# Side-chain replacements in a minibinder against a DnaJ-like membrane chaperone

The binding site on the DnaJ-like membrane chaperone protein of Gammaproteobacteria posed a problem of mixed chemistry. Its methionines, prolines and leucines lay among charged and polar groups, which are costly to remove from water unless a binder supplies partners for them. Mutants of a 67-residue, three-helix minibinder were compared at this site, each against the current lead. All structures and binding outcomes were computer predictions, and none was measured.

Target sequence: MHSLAAVISSKTGGGNWQQAQRGPTLEDACNVLGVKPTDDATTIKRAYRKLMSEHHPDKLVAKGLPPEMMEMAKQKAQEIQQAYELIKQQKGFK

Starting binder sequence: MSDAEEKARLIRRLRRYTRGYKRAVRRGGADSATARRYMLIIMFDYNILESIDFDNAEEIVRRLWNE

Modelled complex:
């Protein structure tokens, strides 16, 4: 099944960073999440969830979001998700 | 909150907002402010659900979508 999952993937950028010359490093992704490259999967997942909760649109859209703020929220979510996906790939956890 | 409790809460929210999203699309289209707001909420909750239960997150959401 592909309808909702495909929509979610397209709106988050599919977990890929778009770089012309070189992609972000593991260190760059860890800086986005506020973790160390040596941290274990549990620590990294906890940091990821905390960051997603802090930027959750539920907390920001109680009074309605202007279009610019909705786009900024989507971009922040994409940044956090892309960093998390890179860390998962490099460290080999799911 | 435990991972199991957080997962259950996320599934309840995803069900609620999936149903709301479909209504918003029927009323004002996928580009309406309400539809876009609900999809953003769904996106966040799906991503958190995936971090808790990677193997089942997509199937769970697919089932919710087809309710």
């Amino acid at each position: 099944m592909h309808s909702l999952a495909a929509v979610i993937s397209s709106k988050t950028g599919g977990g890929n960073w778009q770089q012309a010359q070189r992609g972000p490093t593991l260190e760059d992704a860890c800086n986005v999440l506020g973790v160390k490259p040596t941290d274990d999967a549990t620590t990294i997942k906890r940091a990821y969830r905390k960051l997603m909760s802090e930027h959750h649109p539920d907390k920001l859209v109680a009074k309605g979001l202007p279009p610019e703020m909705m786009e900024m929220a989507k971009q922040k979510a994409q940044e956090i998700q892309q960093a998390y996906e890179l860390i998962k790939q490099q460290k080999g956890f799911k | 909150m435990s991972d199991a409790e957080e997962k259950a809460r996320l599934i309840r929210r995803l069900r609620r907002y999936t149903r709301g999203y479909k209504r918003a699309v029927r009323r004002g289209g996928a580009d309406s402010a309400t539809a876009r707001r609900y999809m953003l909420i769904i996106m966040f909750d799906y991503n958190i659900l995936e971090s808790i239960d990677f193997d089942n997150a997509e199937e769970i959401v697919r089932r919710l979508w087809n309710e």

In the starting model, binder helix 2 made most of the contacts, with its Phe44 against target Met52, His55, His56, Pro57 and Ala77. Helix 1 added salt bridges, and helix 3 lay against the target's N-terminal region.

## I41L, D45E and F54Y

Together, I41L, D45E and F54Y were predicted to be deleterious. In the starting binder, Ile41 rested on target Pro57, Asp45 hydrogen-bonded to target His56, and the loop residue Phe54 met target Lys94. Even conservative replacements alter shape and reach, but this mutant could not be placed reliably, so the cause remained unresolved.

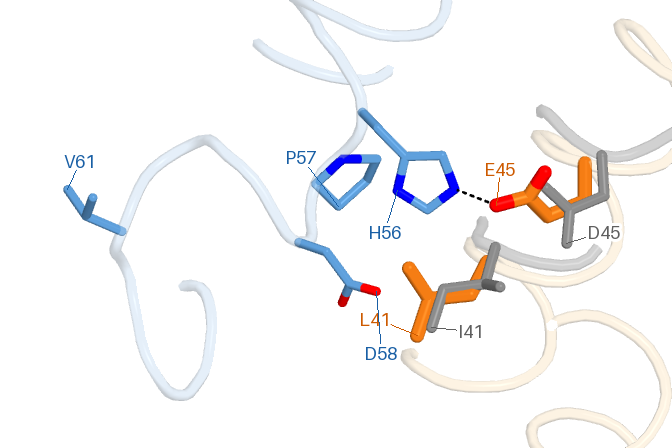
I41L and D45E near target His56, Pro57, Asp58 and Val61, with old side chains in gray, new ones in orange and target residues in blue. Only one of the repeated predictions is pictured each time, with dashes for its possible hydrogen bonds; the discussion ignores those that don't recur across predictions.

## E6D, I42M and I52T

The mutant carrying E6D, I42M and I52T was also predicted to be deleterious. Binder Glu6 had only grazed target Arg49, and Ile42 had grazed target Leu4 and Ile8, whereas Ile52 packed against Arg49. A smaller, polar threonine may have weakened that packing, although no dependable complex was available to show it.

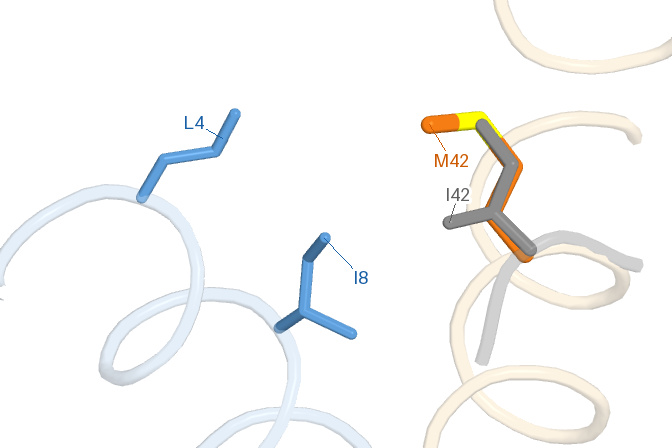
I42M beside target Leu4 and Ile8.

## I48M

The helix 2 replacement I48M was predicted to be neutral. Methionine covered target Arg49 and Met52 as isoleucine had, suggesting that either nonpolar side chain suited this patch. Contacts elsewhere were both gained and lost, and the starting design remained the current lead.

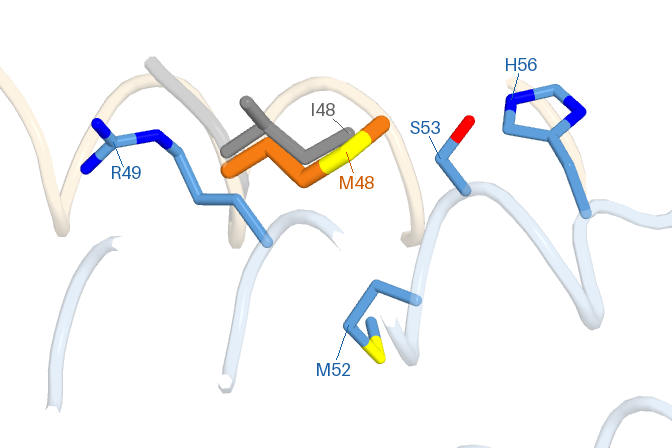
I48M with target Arg49, Met52, Ser53 and His56.

## R37Y

R37Y was predicted to be strongly beneficial. The arginine on helix 2 had merely brushed target Val61, Gly64 and Met70, while tyrosine packed against Pro57 and Leu65. Binder Leu40 also gained contact with target Met70, and Ile41 with target His56. An aromatic ring probably matched this largely nonpolar patch better than a flexible cation. The mutant became the current lead.

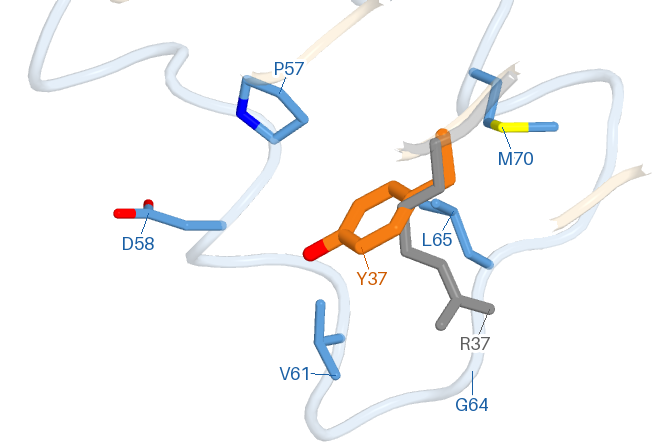
R37Y among target Pro57, Asp58, Val61, Gly64, Leu65 and Met70.

## I41Q, M43Y and S51I

Combining I41Q, M43Y and S51I was predicted to be strongly deleterious. Binder Gln41 kept its neighbors and added a hydrogen bond to target His56. Position 43 exchanged target Ile8, Thr12 and Lys74 for Ser10 and Ala77, and Ile51 reached target Lys45 and Arg49 as well as Tyr48 and Tyr84. These contacts did not readily explain the loss. Burial of an amide or crowding by larger side chains was possible, but no replacement was tested alone.

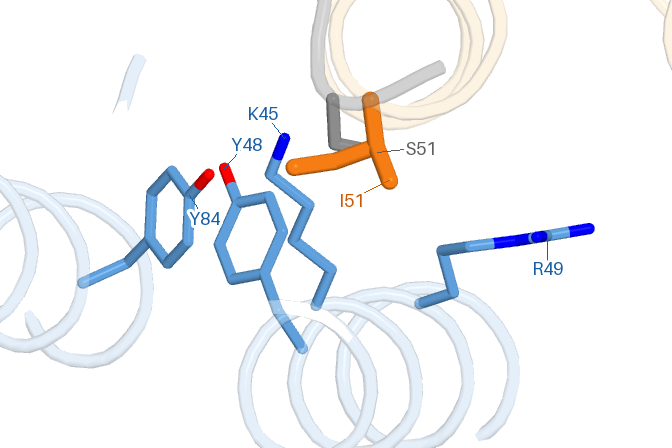
S51I with target Lys45, Tyr48, Arg49 and Tyr84.

## D3L

A strongly deleterious effect was predicted for D3L. Binder Asp3, near the start of helix 1, had formed a salt bridge with target Arg49, and the mutant lacked a well-defined binding mode. Leucine cannot pair with a charge, so the result suggested that this bridge helped anchor the binder.

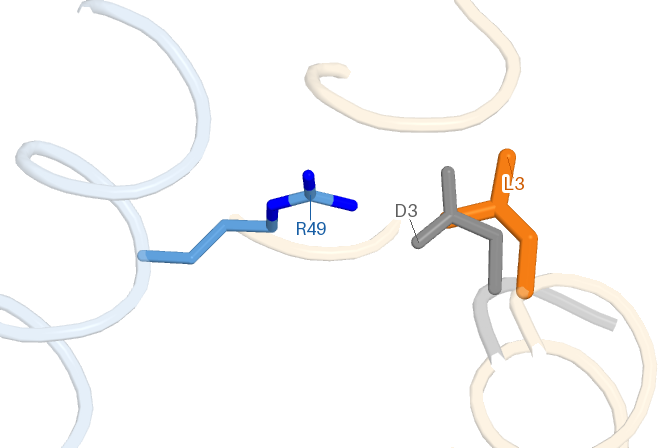
D3L near target Arg49, with the mutant superimposed on the earlier design's pose.

## N47L

N47L, on helix 2, was predicted to be beneficial. Leucine kept the asparagine's contact with target Met52 and added packing against Gln81. A hydrocarbon of similar size was probably cheaper to bury beside methionine than an amide. It was carried forward with R37Y.

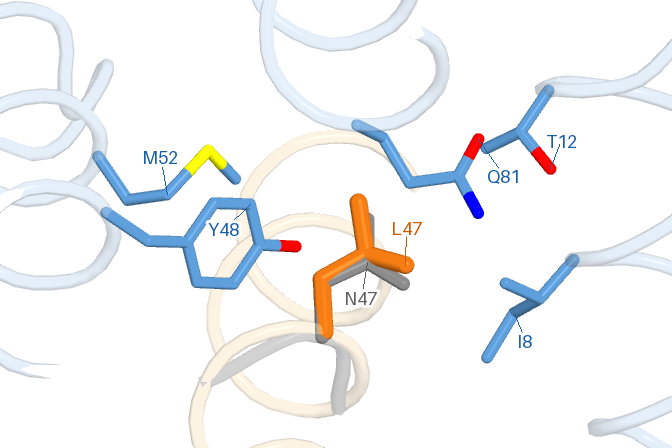
N47L with target Ile8, Thr12, Tyr48, Met52 and Gln81.

## A33L, I41A and I48M

As a set, A33L, I41A and I48M were predicted to be beneficial. Binder Ala33 had scarcely reached target Leu65 and Met70, whereas leucine packed against both and against Pro67. Ala41 gave up most of the isoleucine's contact with target His56, Pro57 and Asp58. Met48 covered target Arg49 and Met52, where Ile48 in the preceding lead had covered only Met52.

On helix 1, Glu6 gained a salt bridge to target Arg49 and Tyr17 met target His56, while Arg13 lost its bridge to target Asp58. Since I48M had been neutral earlier, the added nonpolar coverage from Leu33 was a plausible contributor, but its effect was not isolated. All three replacements entered the current lead.

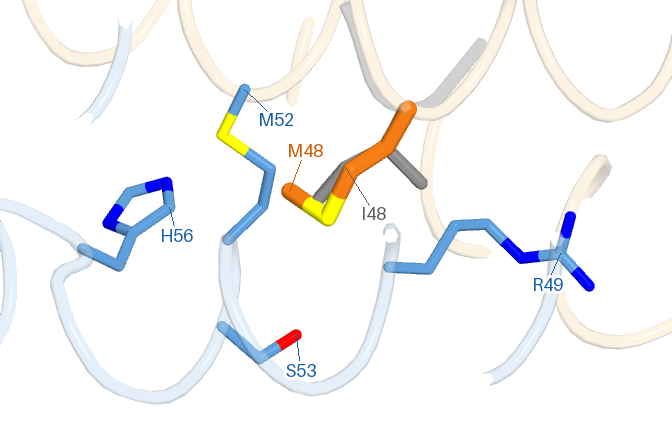
I48M in the triple mutant, with target Arg49, Met52, Ser53 and His56.

## R9M

The prediction for R9M was neutral. Neither side chain at this helix 1 position made a persistent contact with the target, which probably explained why removing the charge mattered little. Arg9 was retained.

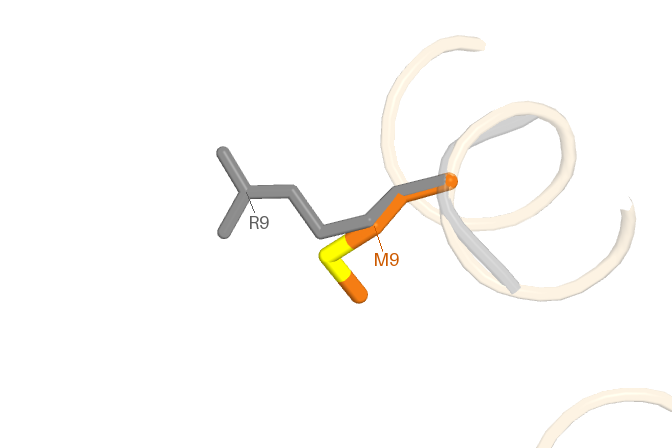
R9M, with no target residue near enough to be drawn.

## R13E, A41I and D45L

R13E, A41I and D45L were jointly predicted to be strongly deleterious, and no reliable complex emerged. Binder Arg13 and Asp45 had both hydrogen-bonded to target His56. Leucine removed one polar partner, and glutamate reversed the charge of the other near target Asp58. Because Ile41 had been present in earlier leads, disruption of this polar network was the likelier cause.

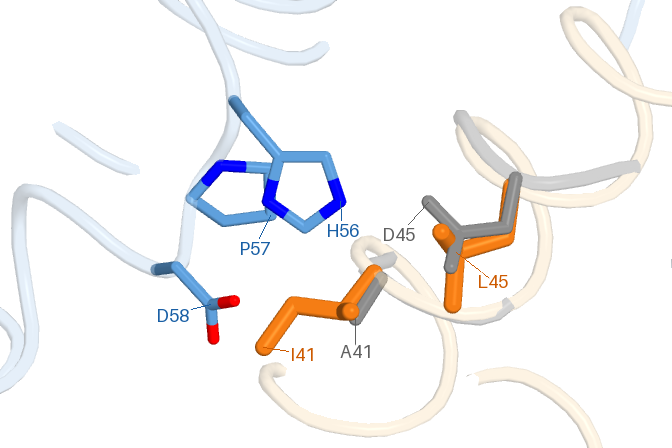
D45L and A41I near target His56, Pro57 and Asp58, with the mutant superimposed on the earlier design's pose.

## F54D

In the loop after helix 2, F54D was predicted to be neutral. Phenylalanine had lain against target Lys94, while aspartate only skimmed Lys88 and Lys94 without forming a salt bridge. The aromatic contact appeared dispensable, though the current lead kept it.

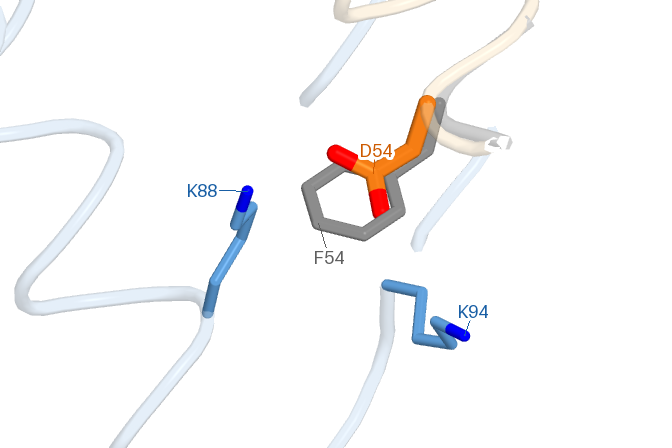
F54D beside target Lys88 and Lys94.

## D55Y

The adjacent replacement D55Y was likewise predicted to be neutral, and it was not adopted. A salt bridge to target Lys94 gave way to a glancing contact. This charge pair between loops probably contributed little, perhaps because water competed for both groups.

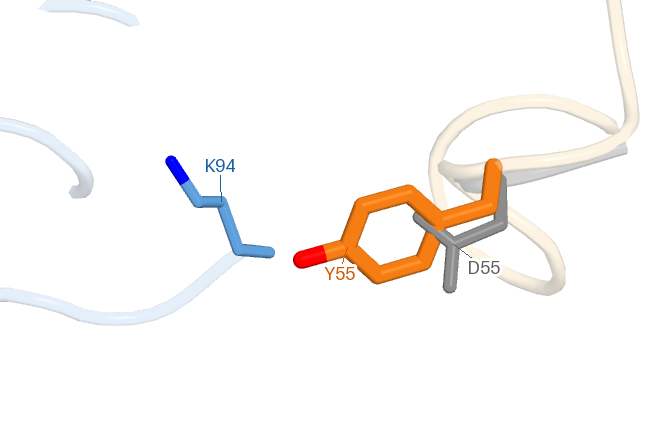
D55Y beside target Lys94.

## D3Y, I42W and M48K

The combination of D3Y, I42W and M48K was predicted to be strongly deleterious. Binder Asp3 had bridged target Arg46 and Arg49, Ile42 had lightly touched target Val7, and Met48 had covered target Arg49 and Met52. The mutant's placement was uncertain. Loss of the aspartate may have been enough, as with D3L, but a lysine near Arg49 or the bulk of tryptophan could also have contributed.

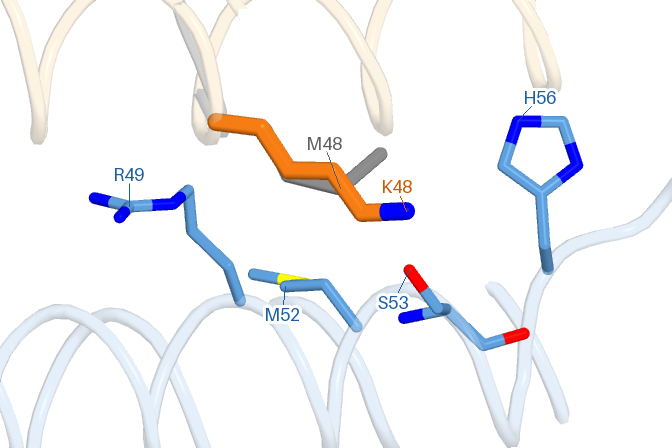
M48K near target Arg49, Met52, Ser53 and His56, with the mutant superimposed on the earlier design's pose.

## F44M

F44M was predicted to be strongly deleterious. The phenyl ring on helix 2 had sat among target Met52, His55, His56, Pro57, Ala73 and Ala77. With methionine, the binder shifted and position 44 contacted only target Lys76. Binder Leu40, Met43 and Asp55 also lost contacts with target Met70, Lys74 and Lys94, respectively. Hydrophobicity alone seemed insufficient here, and the broad, rigid ring probably set the binder's position.

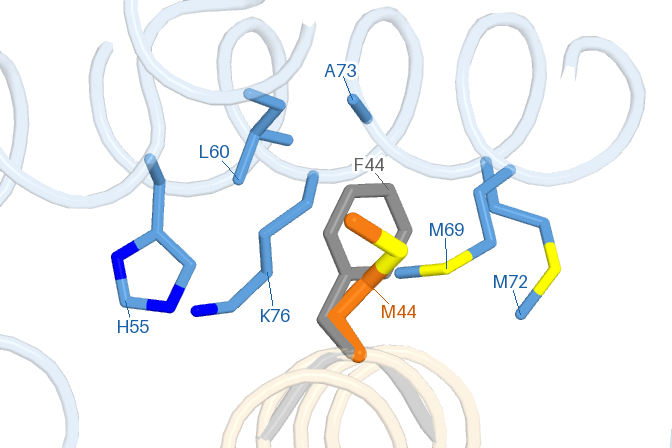
F44M with target His55, Leu60, Met69, Met72, Ala73 and Lys76, with the old binder superimposed on the new pose.

## A30N

A30N, in the loop before helix 2, was predicted to be neutral. Alanine had no lasting target contact, and asparagine only brushed target His2, apparently too lightly to matter. The current lead was unchanged.

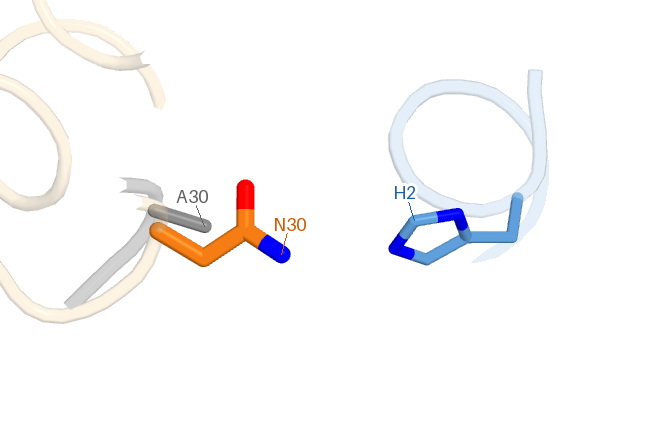
A30N near target His2.

## A30T

A neutral result was also predicted for A30T. Threonine, like alanine, stayed out of steady contact with the target, consistent with a position at the margin of the site. Ala30 was kept.

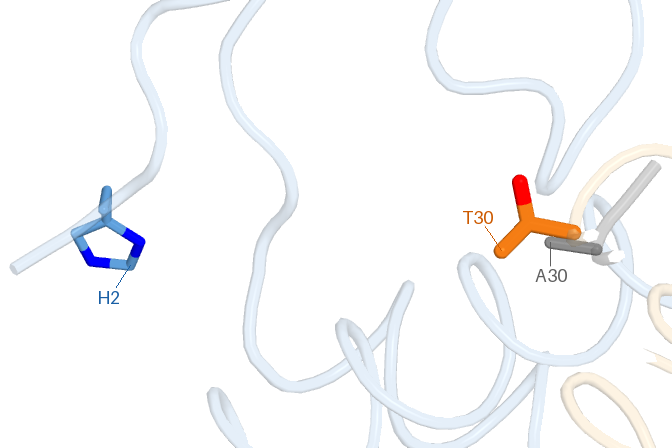
A30T near target His2.

## L47D

For L47D, the predicted effect was strongly deleterious. Binder Leu47 had packed against target Lys11, Met52 and Gln81, and the mutant could not be positioned with confidence. Leucine thus ranked above asparagine, and aspartate far below leucine. This fitted a rising cost of burying polar and then charged groups beside Met52, which the nearby lysine apparently did not offset.

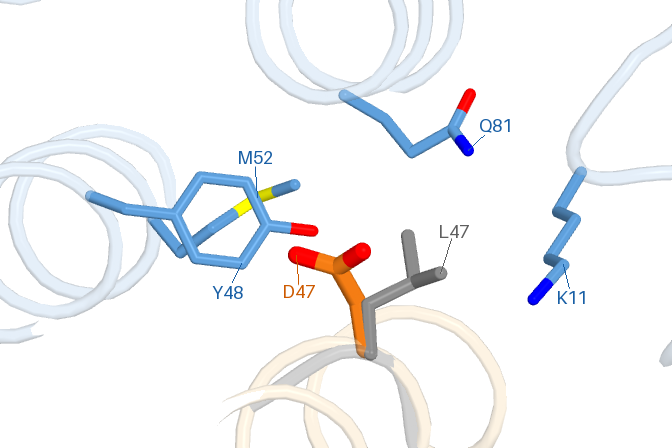
L47D near target Lys11, Tyr48, Met52 and Gln81, with the mutant superimposed on the earlier design's pose.

## S51A

Near the end of helix 2, S51A was predicted to be neutral. Alanine preserved the contacts with target Tyr48 and Tyr84 and replaced a hydrogen bond to Arg49 with simple packing. The hydroxyl therefore seemed unnecessary, although Ser51 stayed in the current lead.

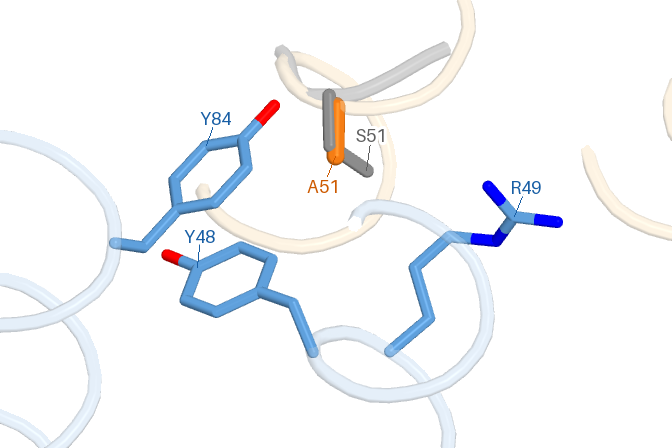
S51A with target Tyr48, Arg49 and Tyr84.

## R13H, Y37F and L47R

The mutant with R13H, Y37F and L47R was predicted to be strongly deleterious, and it adopted a different pose. Binder Arg13 and Tyr37 had hydrogen-bonded to target His56 and Asp58, respectively, and Leu47 had covered target Met52. Now His13 grazed target Leu51 and Glu54, Phe37 lay on target Trp17, Val32, Glu79 and Ile80, and Arg47 paired with target Glu68. A charge at position 47 may again have been unsuitable, but its effect could not be separated from the loss of the hydrogen bonds.

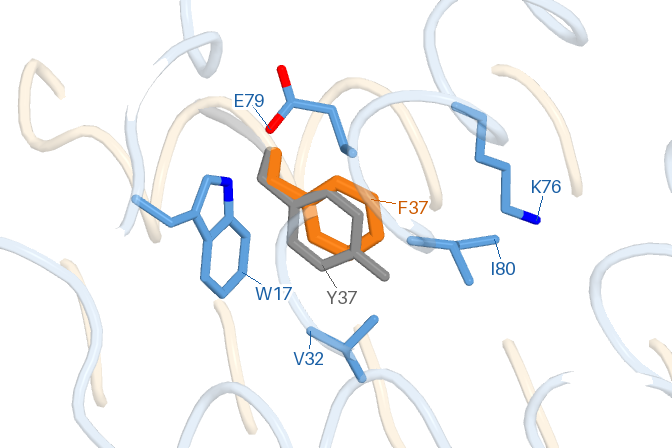
Y37F with target Trp17, Val32, Lys76, Glu79 and Ile80, with the old binder superimposed on the new pose.

## The design with A33L, R37Y, I41A, N47L and I48M

The best design overall carried A33L, R37Y, I41A, N47L and I48M, all on helix 2. It was predicted to bind far better than the starting design, and its interface was modelled with confidence.

Final binder sequence: MSDAEEKARLIRRLRRYTRGYKRAVRRGGADSLTARYYMLAIMFDYLMLESIDFDNAEEIVRRLWNE

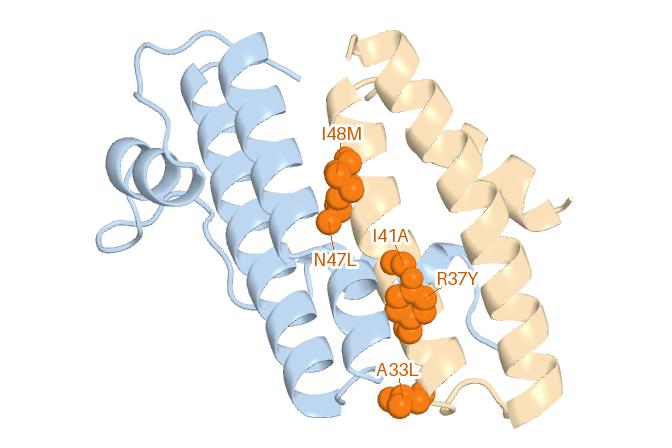
The final complex, with the target in pale blue, the binder in pale orange and side chains that differ from the start as orange spheres.

The predictions favored a largely nonpolar face on binder helix 2. Its main elements were a phenyl ring at position 44, tyrosine at 37 against target Pro57 and Leu65, and leucine at 47 beside target Met52. In the final model, Tyr37 also hydrogen-bonded to target Asp58. Leucine at 33 and alanine at 41 were favored as part of a set, position 48 accepted isoleucine or methionine, and position 51 accepted the small side chains of serine or alanine.

Around that face, the predictions favored an acidic residue at binder position 3, facing target Arg46 and Arg49. They also supported keeping Arg13 and Asp45 as partners for target His56, though only on the evidence of combined replacements. Binder positions 9, 30, 54 and 55 tolerated the replacements tried. The changes most clearly disfavored were removing the charge at position 3, trading the ring at 44 for a flexible chain, and placing a charge at 47.